# Antibody Fv design against a Bacillus DUF2524 family protein

The target is a DUF2524 family protein from Bacillus.

Target sequence: MSGFEKALEAVHQAEESVYHAQASTEIGDRQKSVLHLQIAKEKVHQAQKEVEGDVDAQHRLHQAVEHLRHLEEAQQALED

Starting Fv, numbered sequentially along each chain: VH: QVQLVQSGAELKKPGASVKLSCKASGYTFTKYNMSWVKQATGQGLEWIGEINTKRGTTYYNEKFKGRATLTADKSTSTAYMELRSLRSEDSAVYFCARLKNNIILDIWGTGTTVTVSS VL: DIQMTQSPSSLSASVGDRVTITCKASDHIDEFLAWYQQKPGQAPRLLISGAILLSTGVPSRFSGSGTGKDYTLTISSLQPEDFATYYCQQSYNKPFTFGGGTKVEIK

The two are predicted to dock like this:
């Protein structure tokens, strides 16, 4: 599995984690979503370095960065 | 500057109790849970439990439930672990460790050696 | 409880060597895996969290990888100050559990 594909899977895991935390009353689920987001951000950052010269992959990773920003905002609203 | 300074070495007899302290400085004590970890000589690390330093609620590893008691004093930024009915296998170094995001043991205390002589 | 199996239990290597330590979880831990360094007479020091996230102040020769149940700590070029025991720890479910440790000796 490529770094690009691993990054997109990590974004999906982070999304599922945030969604689960929104539906949960457990503080532990919120805390897990923080770490899932941190892992996804790092994997996307690494994948961006690896796909230089691939315009489609770069565009999709940029979309993933924007998606992670929205997920972080949603997650932060849970911790307030 | 973040530090966890633990109390000094303890020498105890079987059947006694010990109460260990862990004084936090350099951060807001009530914002992080505190864990305790055992390291017996020649053995690895074993998680004992944690305390929510703001609320005082606790969670214990089942292996230590009933013998270990975790408390925290917010006014002195100090966490405590009491271990009762000491046995020779309780001889170990005991660490406190701060829980970042309640998942990551990011700062560890200096350790307290407990020796239980049979 | 999730069991952590760490290997090797000890190794000897020369300065400049690439060192690899592995850790296997008995269940999937979603990369919620930390690595610690402990020198004799000292407390453990966090090196890596989330399997891949290097802690502040940790030299870049340390790196982590892995997913699912299988995780690796790599020291790209061993230095004399890296003589220590290394532990993995899962932080996915409580109780938190540690690997048995890997003692790294410098020849």
């Amino acid at each position: 599995m490529s770094g690009f594909e691993k990054a997109l899977e990590a974004v999906h895991q982070a999304e599922e984690s945030v969604y689960h935390a929104q539906a949960s009353t457990e503080i532990g689920d919120r805390q897990k979503s923080v770490l899932h987001l941190q892992i996804a951000k790092e994997k996307v950052h690494q994948a961006q370095k690896e796909v230089e010269g691939d315009v489609d992959a770069q565009h999709r990773l940029h979309q993933a960065v924007e998606h992670l920003r929205h997920l972080e905002e949603a997650q932060q609203a849970l911790e307030d | 500057q973040v530090q966890l300074v633990q109390s000094g070495a303890e020498l105890k007899k079987p059947g006694a109790s010990v109460k260990l302290s862990c004084k936090a400085s350099g951060y807001t004590f009530t914002k992080y849970n505190m864990s305790w970890v055992k390291q017996a000589t020649g053995q690895g690390l074993e998680w004992i439990g944690e305390i929510n330093t703001k609320r005082g609620t606790t969670y214990y590893n089942e292996k230590f439930k009933g013998r270990a008691t975790l408390t925290a004093d917010k006014s002195t930024s100090t966490a405590y672990m009491e271990l009762r009915s000491l046995r020779s296998e309780d001889s170990a170094v005991y660490f406190c460790a701060r829980l970042k995001n309640n998942i990551i043991l990011d700062i560890w205390g200096t350790g307290t050696t407990v020796t239980v002589s049979s | 409880d999730i069991q952590m199996t760490q290997s090797p239990s000890s190794l000897s290597a020369s300065v400049g060597d690439r060192v690899t330590i592995t850790c296997k979880a008995s269940d999937h831990i979603d990369e919620f895996l930390a690595w610690y360094q402990q020198k004799p007479g000292q407390a453990p020091r966090l090196l890596i969290s989330g399997a891949i996230l290097l802690s502040t102040g940790v030299p870049s020769r340390f790196s982590g990888s892995g997913t699912g149940k299988d995780y690796t700590l790599t020291i790209s070029s061993l230095q004399p100050e890296d003589f220590a025991t290394y532990y993995c720890q899962q932080s996915y479910n409580k109780p938190f559990t540690f690997g048995g440790g890997t003692k790294v000796e410098i020849k």

All structures and binding outcomes described here come from computation, and none has been measured.

## Round 1: heavy p.Asn101Tyr

Heavy Asn101, in CDR-H3, only grazes target Gln31, Val34 and Gln38. Tyrosine scores far below the parent sequence and is discarded. The mutant has no reliably modelled binding geometry, perhaps because an aromatic ring cannot fit so close to the target helix.

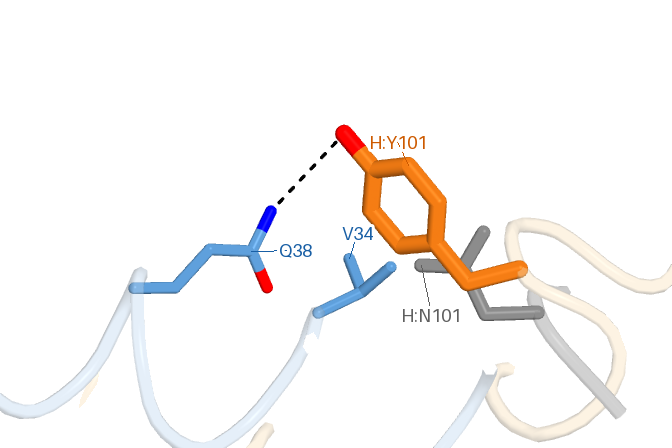
Heavy p.Asn101Tyr near target Val34 and Gln38, with the old side chain gray, the new one orange and target residues blue. Throughout, dashed lines are the polar contacts of just the one model drawn; the text counts only contacts that most of the models share.

## Round 2: light p.Phe32Ile

Light Phe32, in CDR-L1, lies against target Lys32, Leu35, His36 and Ile39. Isoleucine leaves predicted binding essentially unchanged and is not retained. It keeps Leu35 and His36 but loses Lys32 and Ile39, while light Asp30 trades its packing against His36 for a backbone hydrogen bond. These changes may roughly cancel.

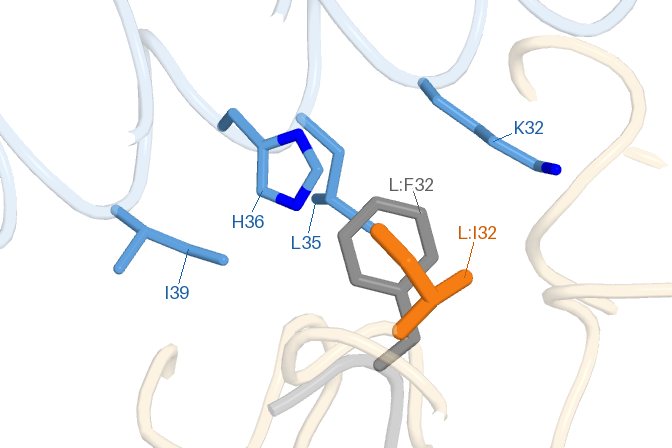
Light p.Phe32Ile with target Lys32, Leu35, His36 and Ile39.

## Round 3: light p.Asn93Asp

Light Asn93, in CDR-L3, makes marginal contact with target Lys32. The aspartate mutant scores level with the parent sequence, which stays in place. A salt bridge to Lys32 does form, but its benefit may be offset by the cost of drawing both charges away from water.

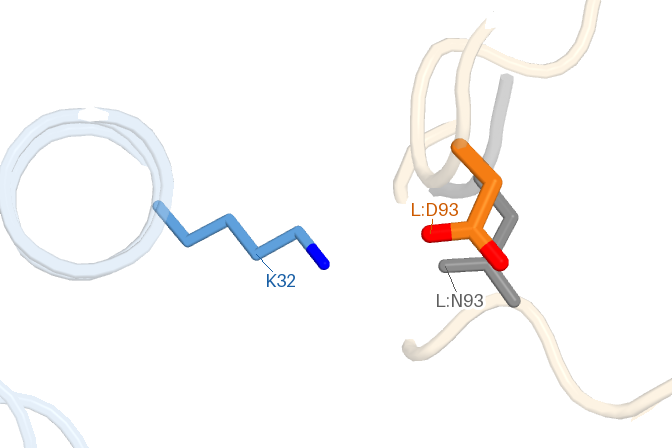
Light p.Asn93Asp with target Lys32.

## Round 4: heavy p.Asn102Gln

Heavy Asn102, in CDR-H3, rests against target Gln31 and hydrogen-bonds to it. The calculation has no real preference between the two amides, so asparagine stays. Glutamine preserves both interactions, and heavy Ile103 exchanges contact with target Lys32 for Leu35. The extra methylene appears to be tolerated without adding anything.

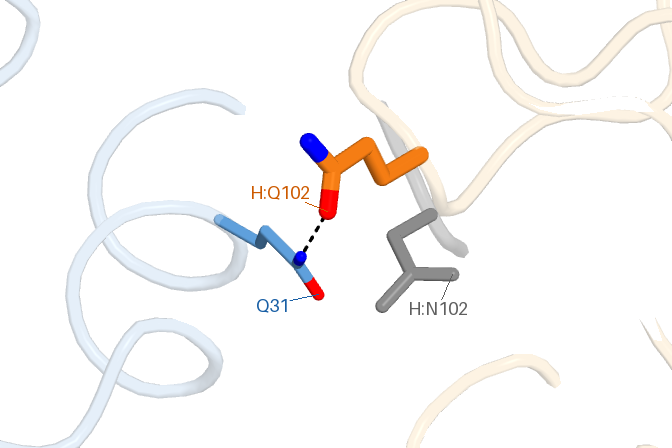
Heavy p.Asn102Gln with target Gln31.

## Round 5: heavy p.Asn102Gly

This mutation removes the side chain through which heavy Asn102 meets target Gln31. It is predicted to boost binding greatly, and the mutant becomes the parent sequence. Gly102 loses the hydrogen bond and only brushes Gln31, so contacts do not explain the gain. Glycine may allow CDR-H3 a more favorable backbone conformation or a closer approach to the helix.

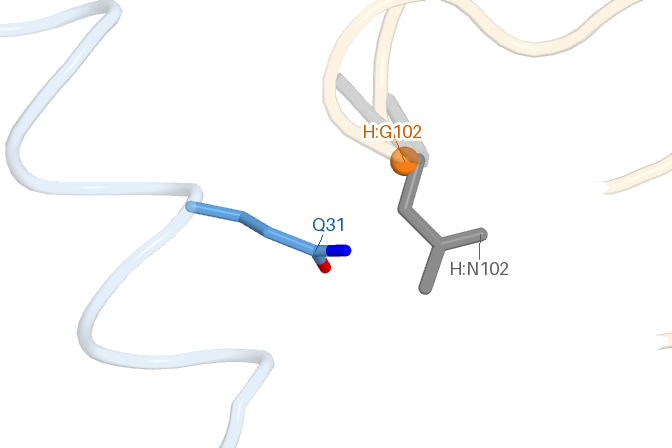
Heavy p.Asn102Gly with target Gln31.

## Round 6: light p.Gly50Phe

Light Gly50, in CDR-L2, is just within reach of target Leu35 and Ile39. Phenylalanine is strongly disfavored by the calculation and is dropped. No dependable complex emerges. Although these target residues are hydrophobic, there is probably too little space beside them for a ring.

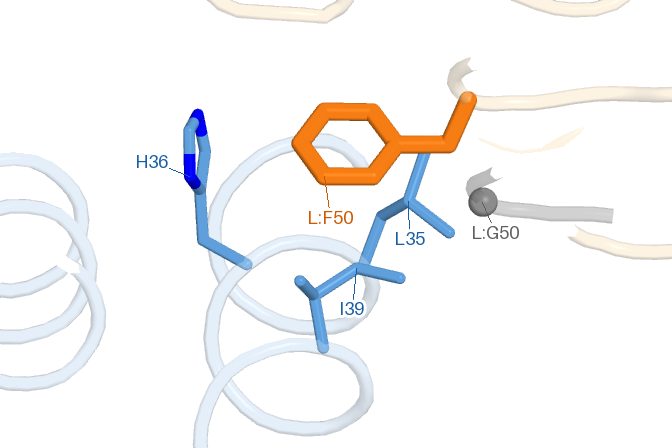
Light p.Gly50Phe with target Leu35, His36 and Ile39.

## Round 7: heavy p.Lys100Leu

Heavy Lys100, in CDR-H3, has no persistent contact with the target. With leucine, predicted binding is about the same, and the parent sequence is kept. Leu100 also fails to engage the target, which likely explains why removing the charge matters so little.

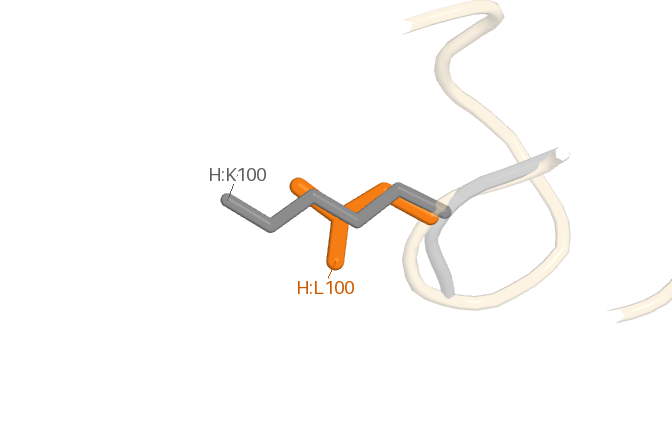
Heavy p.Lys100Leu, with no target residue near enough to be drawn.

## Round 8: heavy p.Gly102Leu

Heavy Gly102 has only glancing contact with target Gln31. Leucine is predicted to diminish binding sharply, so glycine remains. The mutant cannot be placed on the target with confidence. Since asparagine and glutamine both permit a modelled complex, size alone is an unlikely cause; a branched, nonpolar side chain may suit polar Gln31 poorly while also sacrificing glycine's flexibility.

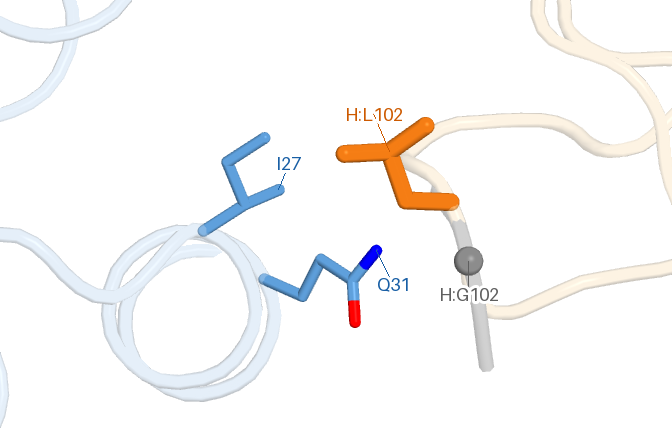
Heavy p.Gly102Leu with target Ile27 and Gln31.

## Round 9: light p.Tyr92Phe

Light Tyr92, in CDR-L3, leans on target Lys32 and forms a backbone hydrogen bond with it. Phenylalanine scores on a par with the parent sequence and is not adopted. Both interactions survive, suggesting that the tyrosine hydroxyl is dispensable.

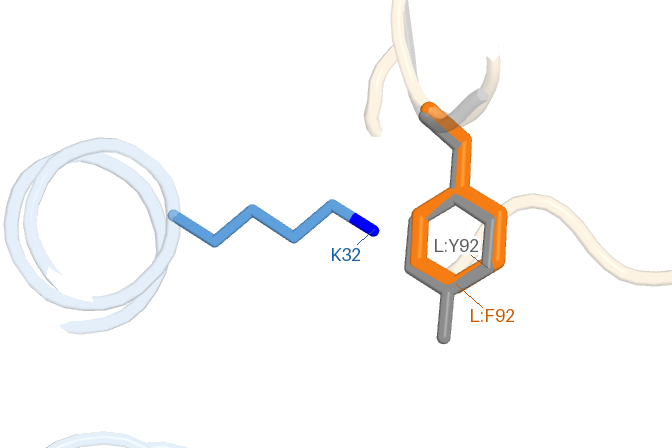
Light p.Tyr92Phe with target Lys32.

## Round 10: heavy p.Ile103Leu

Heavy Ile103, in CDR-H3, sits against target Gln31 and Lys32. Leucine is favored by the calculation and joins Gly102 in the parent sequence. It maintains these contacts and also reaches target Leu35. Moving the branch point farther from the backbone may give a better fit to the nonpolar surface these side chains present.

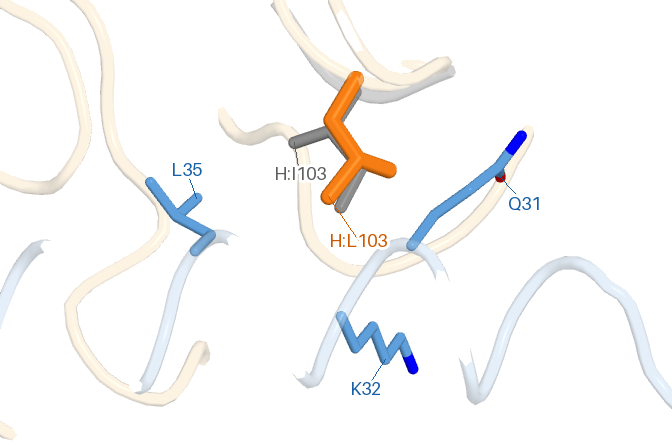
Heavy p.Ile103Leu with target Gln31, Lys32 and Leu35.

## Round 11: light p.Gly50Tyr

Light Gly50, which skims target Leu35 and Ile39, is now replaced by tyrosine. The mutant scores far below the parent sequence and is set aside. As with phenylalanine, its placement on the target is uncertain. The shared result points to ring bulk as the likely obstacle, with or without a hydroxyl.

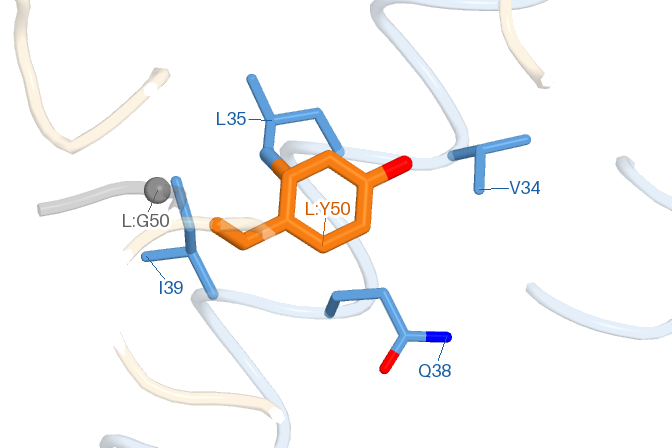
Light p.Gly50Tyr with target Val34, Leu35, Gln38 and Ile39.

## Round 12: heavy p.Leu103Asp

Heavy Leu103 contacts target Gln31, Lys32 and Leu35. The calculation heavily disfavors aspartate, and leucine is retained. No credible binding mode is found, despite the nearby positive charge of Lys32. This position probably needs an aliphatic side chain, and a short carboxylate would be costly to bury there.

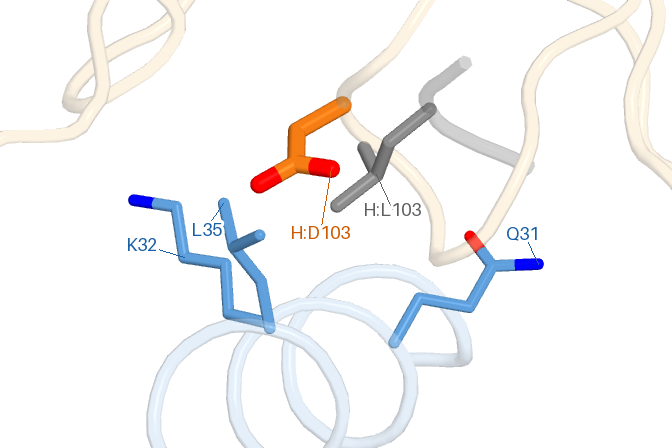
Heavy p.Leu103Asp with target Gln31, Lys32 and Leu35.

## Round 13: heavy p.Ile104Phe

Heavy Ile104, in CDR-H3, lightly contacts target Leu35. Phenylalanine is predicted to diminish binding severely and is not carried forward. The modelled complex becomes unreliable, possibly because the larger ring crowds Leu35 or distorts the loop.

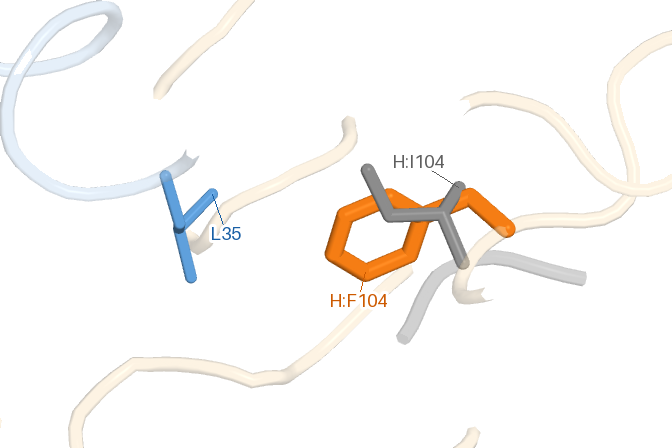
Heavy p.Ile104Phe with target Leu35.

## Round 14: light p.Phe32Ile

The mutation from round 2 returns, now alongside heavy Gly102 and Leu103. Light Phe32 still contacts target Lys32, Leu35, His36 and Ile39. In this setting isoleucine scores above the parent sequence and is incorporated.

As before, light Ile32 keeps Leu35 and His36, and light Asp30 switches from packing to a backbone hydrogen bond with His36. This time light Ile52 picks up target Ile39, while heavy Leu103 loses Leu35. The altered CDR-H3 may let the Fv settle so that Ile52 covers surface vacated by the ring. A neutral mutation can thus become favorable once other positions change.

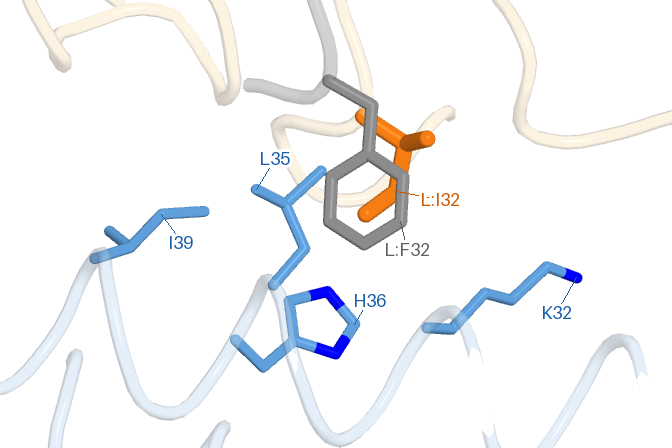
Light p.Phe32Ile with target Lys32, Leu35, His36 and Ile39.

## Round 15: light p.Ile32Asn

Light Ile32 nestles against target Leu35 and His36. Asparagine scores far below it, leaving the parent sequence unchanged. Asn32 holds only Leu35, and the salt bridge between light Glu31 and target Lys43 disappears, although heavy Leu103 regains Leu35. A small polar amide probably supports CDR-L1 on this patch less well than either hydrophobic residue.

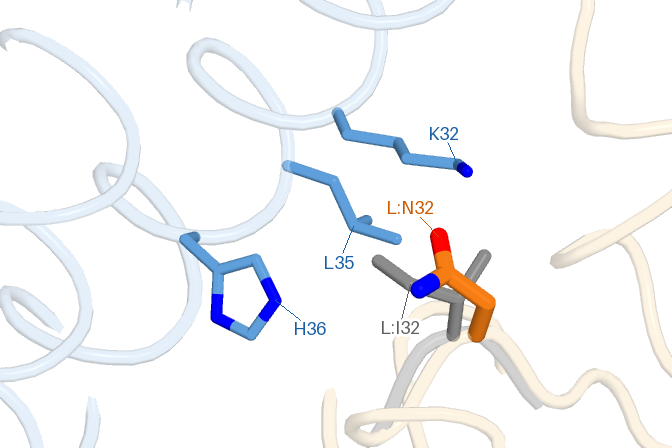
Light p.Ile32Asn with target Lys32, Leu35 and His36.

## The resulting design

The best design carries heavy p.Asn102Gly + p.Ile103Leu and light p.Phe32Ile. It scores far above the starting Fv, and its interface is predicted with confidence.

Final sequence: VH: QVQLVQSGAELKKPGASVKLSCKASGYTFTKYNMSWVKQATGQGLEWIGEINTKRGTTYYNEKFKGRATLTADKSTSTAYMELRSLRSEDSAVYFCARLKNGLILDIWGTGTTVTVSS VL: DIQMTQSPSSLSASVGDRVTITCKASDHIDEILAWYQQKPGQAPRLLISGAILLSTGVPSRFSGSGTGKDYTLTISSLQPEDFATYYCQQSYNKPFTFGGGTKVEIK

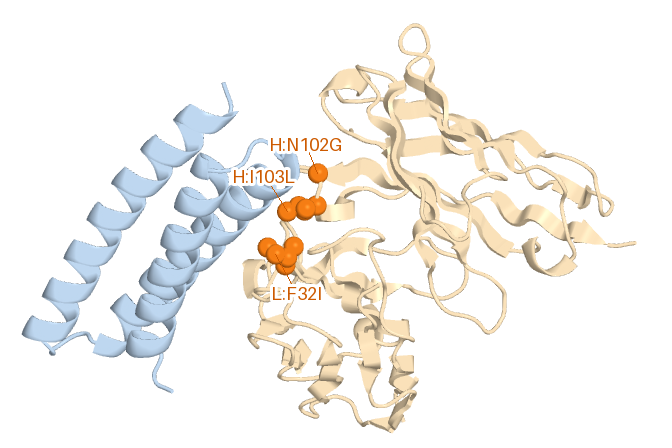
The whole final complex, with the target pale blue, the binder pale orange and side chains that differ from the start as orange spheres.

## What the predictions favor

The modelled site is a helical face running from target Gln31 to Lys43. At one end, heavy Asn101 hydrogen-bonds to the backbone of Gln31 and contacts Gln31 and Val34, while heavy Leu103 covers Gln31 and Lys32. The predictions favor asparagine over tyrosine at heavy 101, glycine at 102 and leucine at 103. Light Tyr92 also engages target Lys32, and phenylalanine serves about equally well.

In the middle, target Leu35 and His36 are best matched by a hydrophobic residue at light 32, preferably isoleucine once CDR-H3 carries Gly102 and Leu103. Light Asp30 adds a backbone hydrogen bond with His36. Farther along, light Ile52 and Leu53 together cover target Gln38, Ile39, Glu42 and Lys43, and light Glu31 pairs with Lys43. These four light-chain positions are never varied, so their ideal side chains remain unknown.

The predictions argue against aromatic rings at heavy 101, heavy 104 and light 50, and against leucine at heavy 102, aspartate at heavy 103 and asparagine at light 32. An added salt bridge to target Lys32 from light 93 brings no clear benefit. Overall, they favor compact aliphatic side chains against the helix, with glycine where room or flexibility appears to be needed.